Substitutions in a minibinder directed at a YkgJ family cysteine cluster protein

The target is a YkgJ family cysteine cluster protein from the Terrabacteria group, possibly a single domain of it.

Target sequence: MSMENLSSHLADLHANYRKIFLEYSNSLLAQIVDIRPKSLDGEIFDKYPKNSDGNLWQLSVLKLIDSELSKIPNELQAVKDLRKNFHCACCGVCCKFAVSEFSPVELKQKANQGDNFAIQFIKTFVPYENLDEVKKVFPQYVEFLQNSETDGKYYFYHCLKVTRENKCPDYAKRPQICRDFPDNPIAFLPLLCGYMGWKQKSEIKMLELNAKSEILHFYKTKLLEIV

Starting minibinder: SRSIVEEFVEDVLENREFILEFFEVILEVLIEFELFSGRGGSASRERFERRLKKKVDELIKRYREEKGEDFRGFDEASVDQVIEEVVRRYFR

Predicted structure:
């Protein structure tokens, strides 16, 4: 995947997110205005005591917001359930390209302290000796991480067991960290990844759920500040 | 003089563009940390939080240059609370 494809993908995600955000924000705001008690029109309130018209409107809006929030977990589960219809296509990229902010020494220390993720990671992945070999696997993502500048060191790893033909000899008994990837359809995937169909079907819905969650929490925060 | 409804609507609309840009920053940072491996664990949460706060501080700085030095987004306490709440939702 070229750097231009990554930039184009980011631009598409931002445009879609912005559209979804504004549409839902406007729709929710209109609903909130419609449920206000008429007795609030043209009045000035210093505070909203219990059972006042202002308090009743505020409580009604909170009920609306909480109702909308309650729908999100089921919709998220539906996205996760859809993933079950897709399978690894043995593209080899995620087996040859694993990234961590932790060095091999740090991962060993975490594993010795009982970190289950680190334990599975060091059993599966070993560090690259040479950055040039890493760049051959997924050059666009290495460049993206390096150009993200600021405060991150990234360490690159590969699976000991993946074959030249991009096959896992122990596929049925893969560690949990390998079975769980990918778990978010918004993330970049290699073009030949067997989960690309899942990403294509679920990406817009995931943006929608993220936008709704953030707008609902934002509106709730602003509503509660009126106290 | 304004009603509670008018006050809410005005406050939301005055801050909505900043909030939209704030969450676009979250999307960008999520892509960085939703690496196709997704394998960072709890320390990846701490790095996500640091990167998000840095980018939010840059966003607030830009808004102060454009809209005045007293711009805070929400209020001073709310920015940190929003960041903490976002981190909690994505990395609990």
């Amino acid at each position: 995947m070229s750097m231009e494809n990554l930039s184009s993908h980011l631009a598409d995600l931002h445009a879609n997110y912005r559209k979804i955000f504004l549409e839902y924000s406007n729709s929710l705001l209109a609903q909130i205005v419609d449920i206000r008690p008429k007795s609030l029109d043209g009045e000035i309130f210093d505070k909203y005591p219990k059972n006042s018209d202002g308090n009743l409107w505020q409580l009604s809006v909170l009920k609306l917001i909480d109702s909308e929030l309650s729908k999100i977990p089921n919709e998220l589960q539906a996205v996760k359930d859809l993933r079950k219809n897709f399978h690894c296509a043995c593209c080899g990229v995620c087996c040859k390209f694993a990234v961590s902010e932790f060095s091999p020494v740090e991962l060993k220390q975490k594993a010795n302290q009982g970190d289950n993720f680190a334990i599975q990671f060091i059993k599966t992945f070993v560090p690259y000796e040479n950055l040039d070999e890493v760049k051959k696997v997924f050059p666009q993502y290495v460049e993206f991480l390096q150009n993200s500048e600021t405060d991150g060191k990234y360490y690159f790893y590969h699976c000991l067991k993946v074959t030249r033909e991009n096959k896992c000899p122990d596929y049925a008994k893969r560690p949990q960290i390998c079975r769980d990837f990918p778990d978010n359809p918004i993330a970049f995937l290699p073009l030949l990844c067997g989960y690309m169909g899942w990403k294509q079907k679920s990406e817009i819905k995931m943006l929608e759920l993220n936008a709704k969650s953030e707008i609902l929490h934002f509106y709730k925060t602003k509503l509660l500040e009126i106290v | 003089s304004r009603s509670i409804v008018e006050e809410f609507v005005e406050d939301v609309l005055e801050n909505r563009e900043f909030i939209l840009e704030f969450f676009e920053v979250i999307l960008e940072v999520l892509i960085e940390f939703e690496l196709f491996s997704g394998r960072g664990g709890s320390a990846s949460r701490e790095r996500f939080e640091r990167r998000l706060k840095k980018k939010v501080d840059e966003l607030i700085k830009r808004y102060r240059e454009e809209k005045g030095e007293d711009f805070r987004g929400f209020d001073e306490a709310s920015v940190d609370q929003v960041i903490e709440e976002v981190v909690r939702r994505y990395f609990r």

All structures, and the effect of every sequence change, are inferred from computational predictions rather than measured.

Our model estimates that changing the binder's Ser3 to Ala and Phe8 to Ile does not alter binding. The smaller Ile8 keeps the target's Tyr219, Lys222 and Leu223 but loses Leu29, Ile32, Trp57 and Ile226. Ala3 picks up the target's Ile226 and a backbone hydrogen bond to Asp46, which may compensate. The starting sequence remains the best design so far.

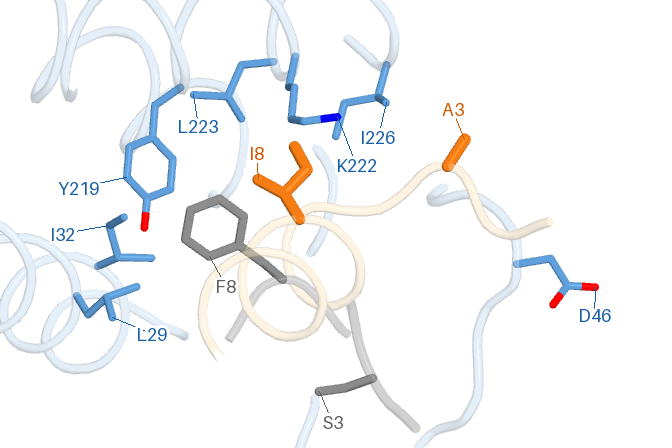
Phe8 to Ile and Ser3 to Ala near the target's Asp46, Tyr219 and Ile226, with old side chains gray, new ones orange and target residues blue. Each close-up shows one of several predicted models, with close polar atoms joined by dashes; the description keeps to bonds found in a majority of the models.

The model suggests that Leu35 to Met with Arg89 to Thr leaves affinity where it was, and neither is kept. Met35 retains the target's Tyr141 but not Val99. Thr89 gives up the arginine's hydrogen bond to the target's Ser213 and salt bridge with Glu214, so these polar links seem dispensable here.

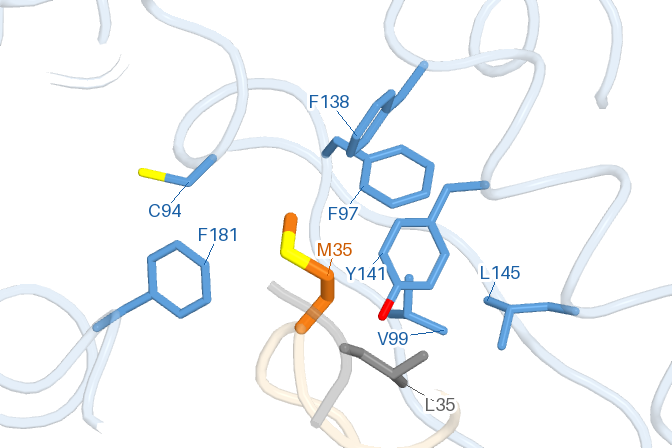
Leu35 to Met beside the target's Val99, Tyr141 and Leu145.

For Arg2 to Met with Arg16 to Leu, the prediction is no change in binding, and the pair is set aside. Position 2 only grazes the target with either residue. Arg16 lies against the target's Phe21 and hydrogen-bonds to Ser25 and Asn26, whereas leucine cannot form such bonds and makes only faint contact.

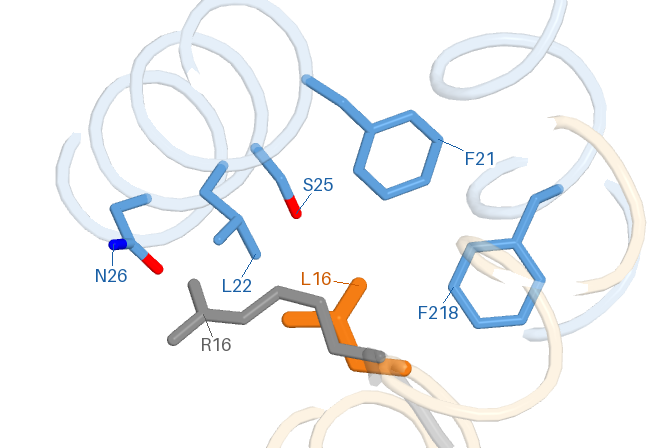
Arg16 to Leu near the target's Phe21, Ser25 and Asn26.

The next variant modeled combines Phe36 to Tyr with Phe74 to Ile, and appears to leave binding unaffected. The ring at position 36 leaves a largely hydrophobic pocket, including the target's Val93, Phe97 and Phe181, for Phe144, Leu145, Thr150 and Tyr154, perhaps a better setting for a hydroxyl. Ile74 loses the target's Phe218 and Lys222. Neither substitution is retained.

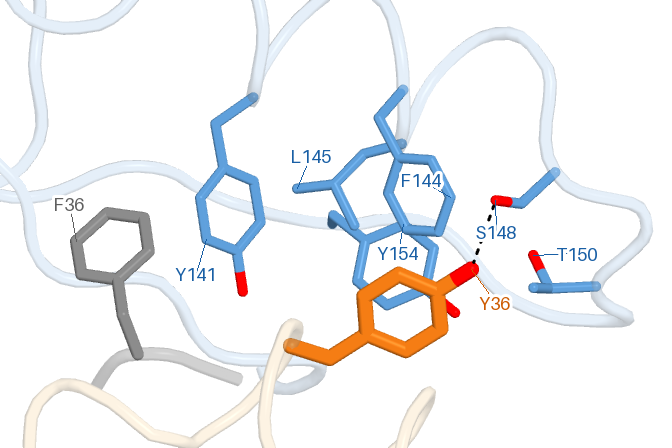
Phe36 to Tyr near the target's Phe144, Thr150 and Tyr154, with the old binder laid onto the new pose.

Ile19 to Arg with Glu85 to Leu is a predicted loss for binding, and is discarded. Ile19 rests on the target's Phe21 and Phe218, while Arg19 keeps only Phe218, and the binder's Phe8 also loses Leu29 and Tyr219. Position 85 makes little contact before or after. A charge on this aromatic surface is a plausible cause, although the two substitutions are not separated.

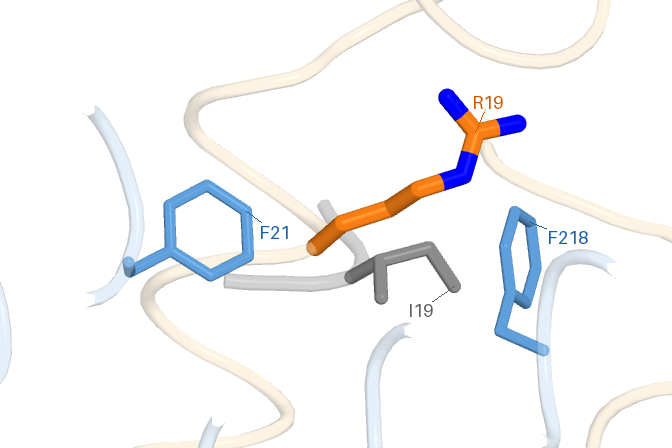
Ile19 to Arg beside the target's Phe21 and Phe218.

Our model estimates that Glu24 to Asp with Tyr90 to Trp has no real effect on binding. Asp24 preserves the salt bridge with the target's Arg18 and adds a hydrogen bond to His14. Where Tyr90 only brushes the target's Asn210, the larger indole hydrogen-bonds to it and also covers Asn184, Ile186 and Met206. The added contact brings no evident benefit, and the starting design stands.

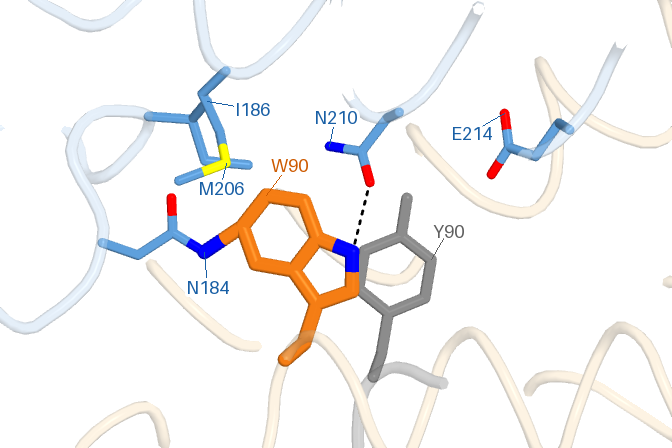
Tyr90 to Trp among the target's Asn184, Ile186, Met206 and Asn210.

The model suggests that Leu35 to Pro with Ser42 to Ala raises affinity, and this variant becomes the best design so far. Pro35 holds the target's Val99 but releases Tyr141, while position 42 has no stable contact with either residue. Further along the interface, the binder's Glu7 gains Ile226, and its Val12 and Asn15 gain Phe218. Proline near the end of the first helix may adjust how that helix sits, and alanine may steady the second, but neither can be credited alone.

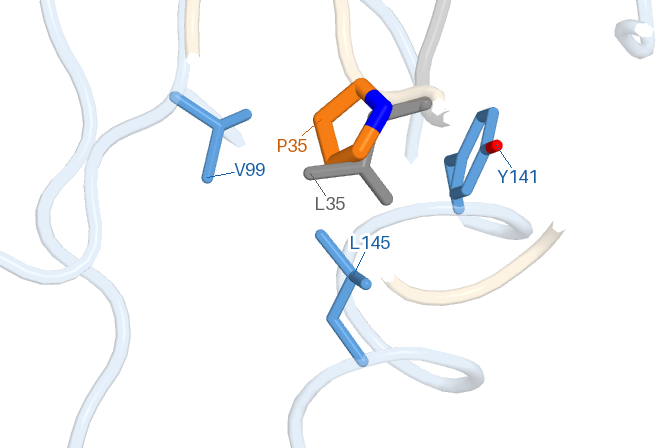
Leu35 to Pro near the target's Val99, Tyr141 and Leu145.

With Val5 to Arg and Phe8 to Arg added to this design, the prediction is far weaker binding, and both are rejected. Val5 had rested on the target's Val33, Arg36 and Trp57, and Phe8 had filled the pocket formed in part by Leu29, Ile32, Tyr219 and Leu223. The pose now shifts: Arg5 scarcely reaches Val33, Arg8 lies by the target's Glu43 and its like-charged Arg36, and the binder's Ile4 loses Tyr48 and Trp57. Since isoleucine was tolerated at position 8, the likely problem is placing charges in a hydrophobic patch.

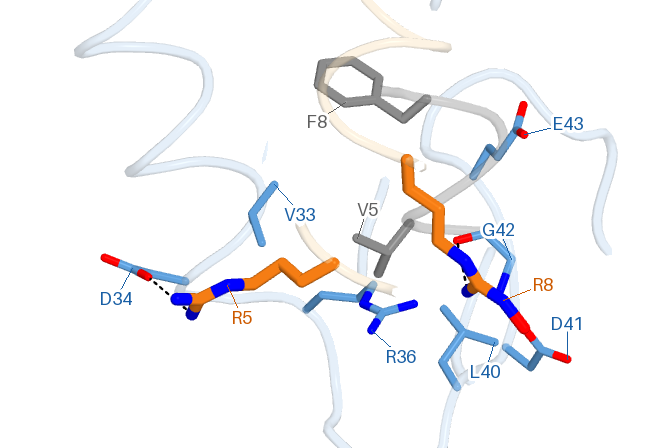
Phe8 to Arg and Val5 to Arg near the target's Val33, Arg36 and Glu43, with the old binder laid onto the new pose.

Modeled next are Phe23 to Gly and Gly73 to Pro, which together appear to enhance binding and are carried forward in the new best design so far. Phe23 had lain against the target's Tyr17, Asn210 and Glu214, whereas Gly23 makes a backbone hydrogen bond to Glu214. Position 73 still only skims the target's Lys222, but the binder's Ser78 and Gln81 now engage Thr221 and His217. Removing the ring may allow a closer approach, and proline may stiffen the loop before the third helix; their shares are unknown.

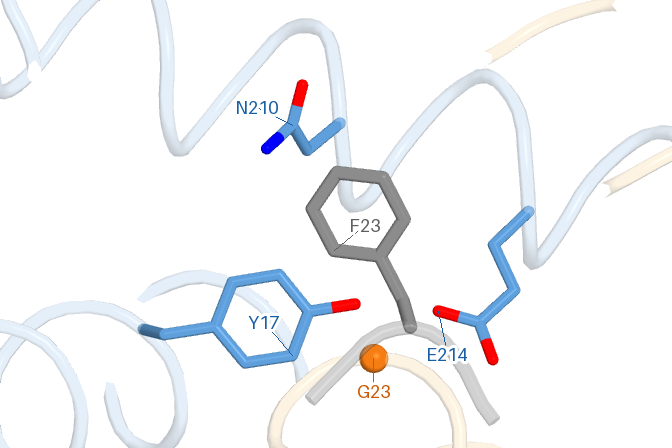
Phe23 to Gly near the target's Tyr17, Asn210 and Glu214.

Asn15 to Phe with Ala43 to Phe is predicted to be neutral for binding, and is not adopted. Phe15 makes fuller contact with the target's Lys222, and Phe43 trades the target's Phe102 for Val99, Glu101 and Tyr154. Both sites seem to have room for a ring without needing one.

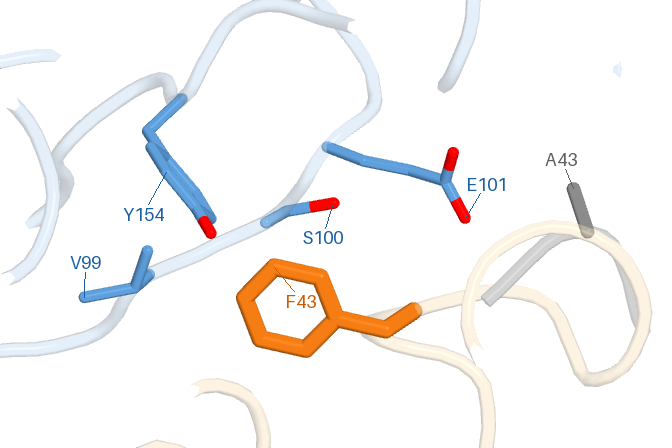
Ala43 to Phe near the target's Val99, Glu101 and Tyr154, with the old binder laid onto the new pose.

Our model estimates that Glu6 to Tyr with Pro73 to Glu does not change binding, so Glu6 and Pro73 stay. Tyr6 gains contact with the target's Arg36, while Glu73 remains as marginal to Lys222 as the proline was. This tolerance hints that Gly23 matters more than Pro73 in the earlier gain, though Tyr6 could be masking a loss.

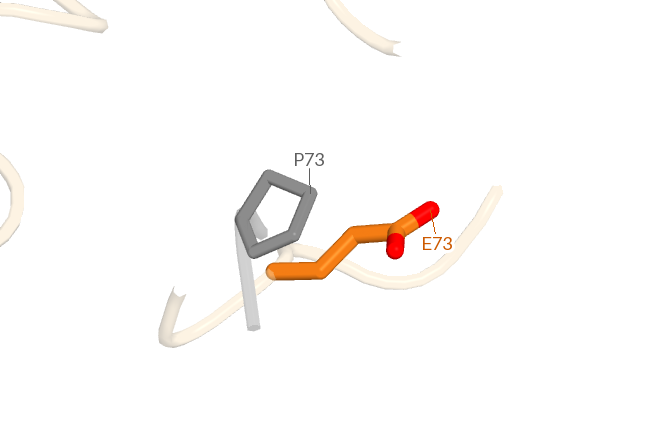
Pro73 to Glu, with no target residue close enough to be drawn.

The model suggests that Ile19 to Asn with Glu24 to Tyr leaves affinity unchanged, and the pair is dropped. Asn19 still meets the target's Phe21 and Phe218, though no longer Glu214. Tyr24 keeps the target's His14 and exchanges the Arg18 salt bridge for packing against Tyr17. Position 19 thus seems to accept a small, uncharged polar residue.

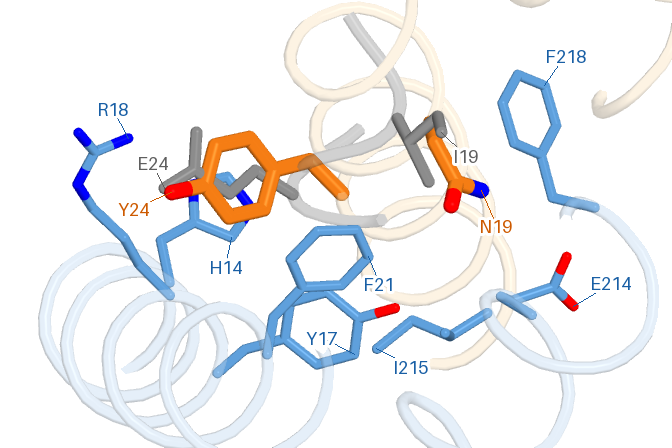
Ile19 to Asn and Glu24 to Tyr near the target's His14, Tyr17, Arg18, Phe21 and Phe218.

For Ile19 to Phe with Glu32 to Asn, predicted binding is about the same, and neither is kept. Phe19 contacts only the target's Phe218, and the shorter Asn32 loosens its hold on the target's Phe144 and Thr150. Because Phe19 loses Phe21 just as Arg19 did, that lost contact alone probably does not explain the arginine variant's decline.

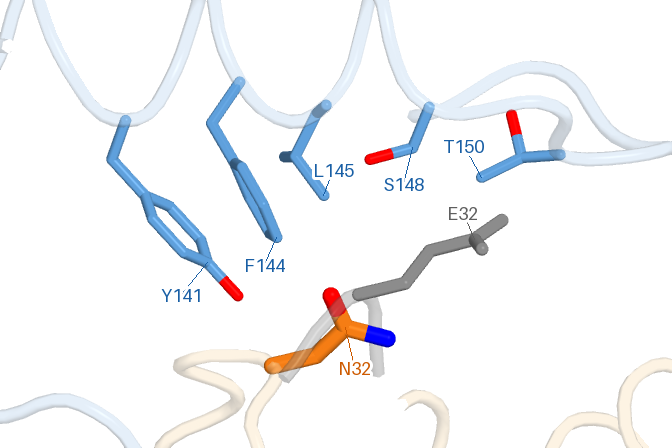
Glu32 to Asn near the target's Tyr141, Phe144 and Thr150.

The variant modeled with Arg50 to Asn and Glu85 to Asp appears to leave binding unaffected, and is not pursued. Asn50 drops an already tenuous contact with the target's Asp151. Asp85 hydrogen-bonds to the target's Ser213 and His217, where Glu85 simply lay against His217, so either acid seems to suit this polar spot.

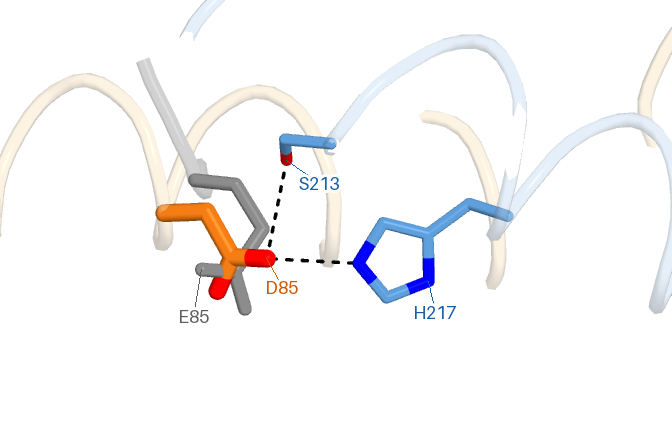
Glu85 to Asp beside the target's Ser213 and His217.

Glu28 to Leu with Ser37 to Tyr is expected to be neutral for binding, leaving the best design so far in place. Leu28 loses the glutamate's contacts with the target's Leu10 and His14. Ser37 had hardly met the target, whereas Tyr37 enters a hydrophobic pocket of its Cys94, Ala98, Phe121, Phe125, Ile177 and Phe181. The gain and loss may cancel, or neither may matter much.

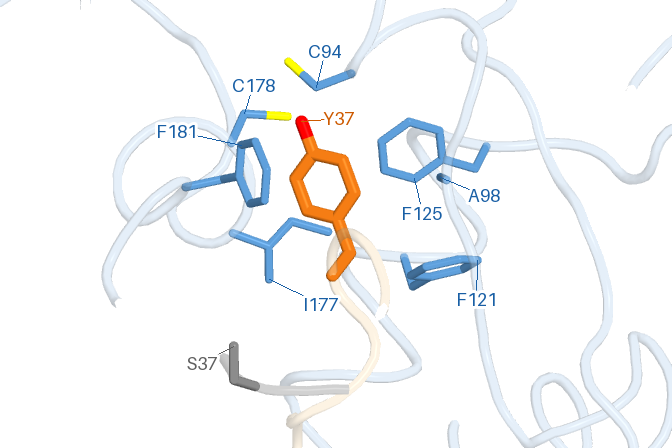
Ser37 to Tyr among the target's Cys94, Phe121, Phe125 and Phe181, with the old binder laid onto the new pose.

Our model estimates that Arg16 to Glu with Phe74 to Ile makes no difference to binding, and neither is retained. Glu16 stays on the target's Phe21, loses Leu22 and hydrogen-bonds to Ser25 instead of Asn26, both uncharged partners that can suit either charge. Ile74 keeps the target's Phe218 but loses Thr221 and Lys222.

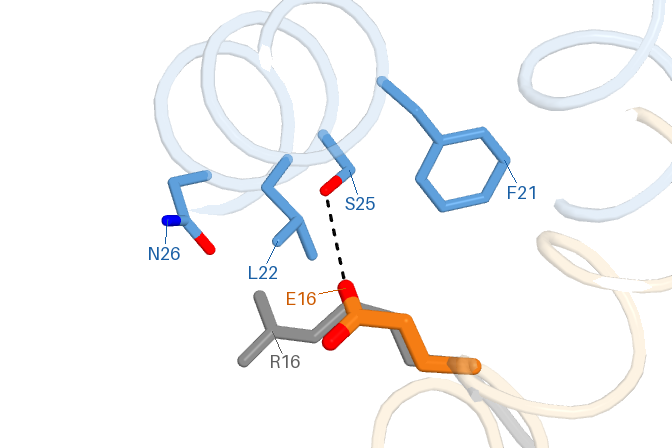
Arg16 to Glu near the target's Phe21, Leu22, Ser25 and Asn26.

The best design overall carries Phe23 to Gly, Leu35 to Pro, Ser42 to Ala and Gly73 to Pro. It has a confidently modeled interface and is predicted to bind far better than the starting design.

Final minibinder: SRSIVEEFVEDVLENREFILEFGEVILEVLIEFEPFSGRGGAASRERFERRLKKKVDELIKRYREEKGEDFRPFDEASVDQVIEEVVRRYFR

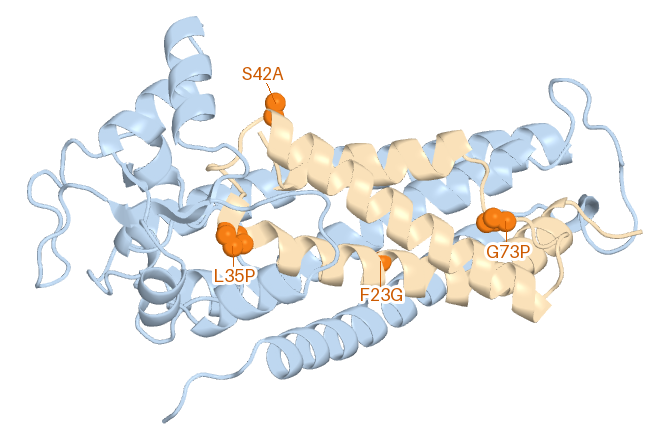
The whole final complex, with the target pale blue, the binder pale orange and side chains that differ from the start as orange spheres.

The predictions favor a binder whose first helix lays a hydrophobic face along this target. The binder's Ile4, Val5 and Phe8 occupy the patch around the target's Leu29, Trp57, Tyr219 and Ile226, and are best kept nonpolar. The binder's Ile19, Leu20, Leu27 and Ile31 continue this face across the target's Phe21, Phe218, Tyr17 and Leu13, with position 19 accepting varied uncharged side chains. Glycine at binder position 23, beside the target's Glu214, and proline at 35, against Val99, are favored, each together with its partner substitution. The third helix adds polar contacts from Ser78 and Gln81 to the target's Thr221 and His217.

Binder positions 16, 24 and 89 tolerate losing their hydrogen bonds or salt bridges, and larger rings at 15, 37, 43 and 90 add contact without predicted benefit in the pairs tried. The predictions argue most strongly against arginines at positions 5 and 8 together, and also against Arg19 combined with Leu85.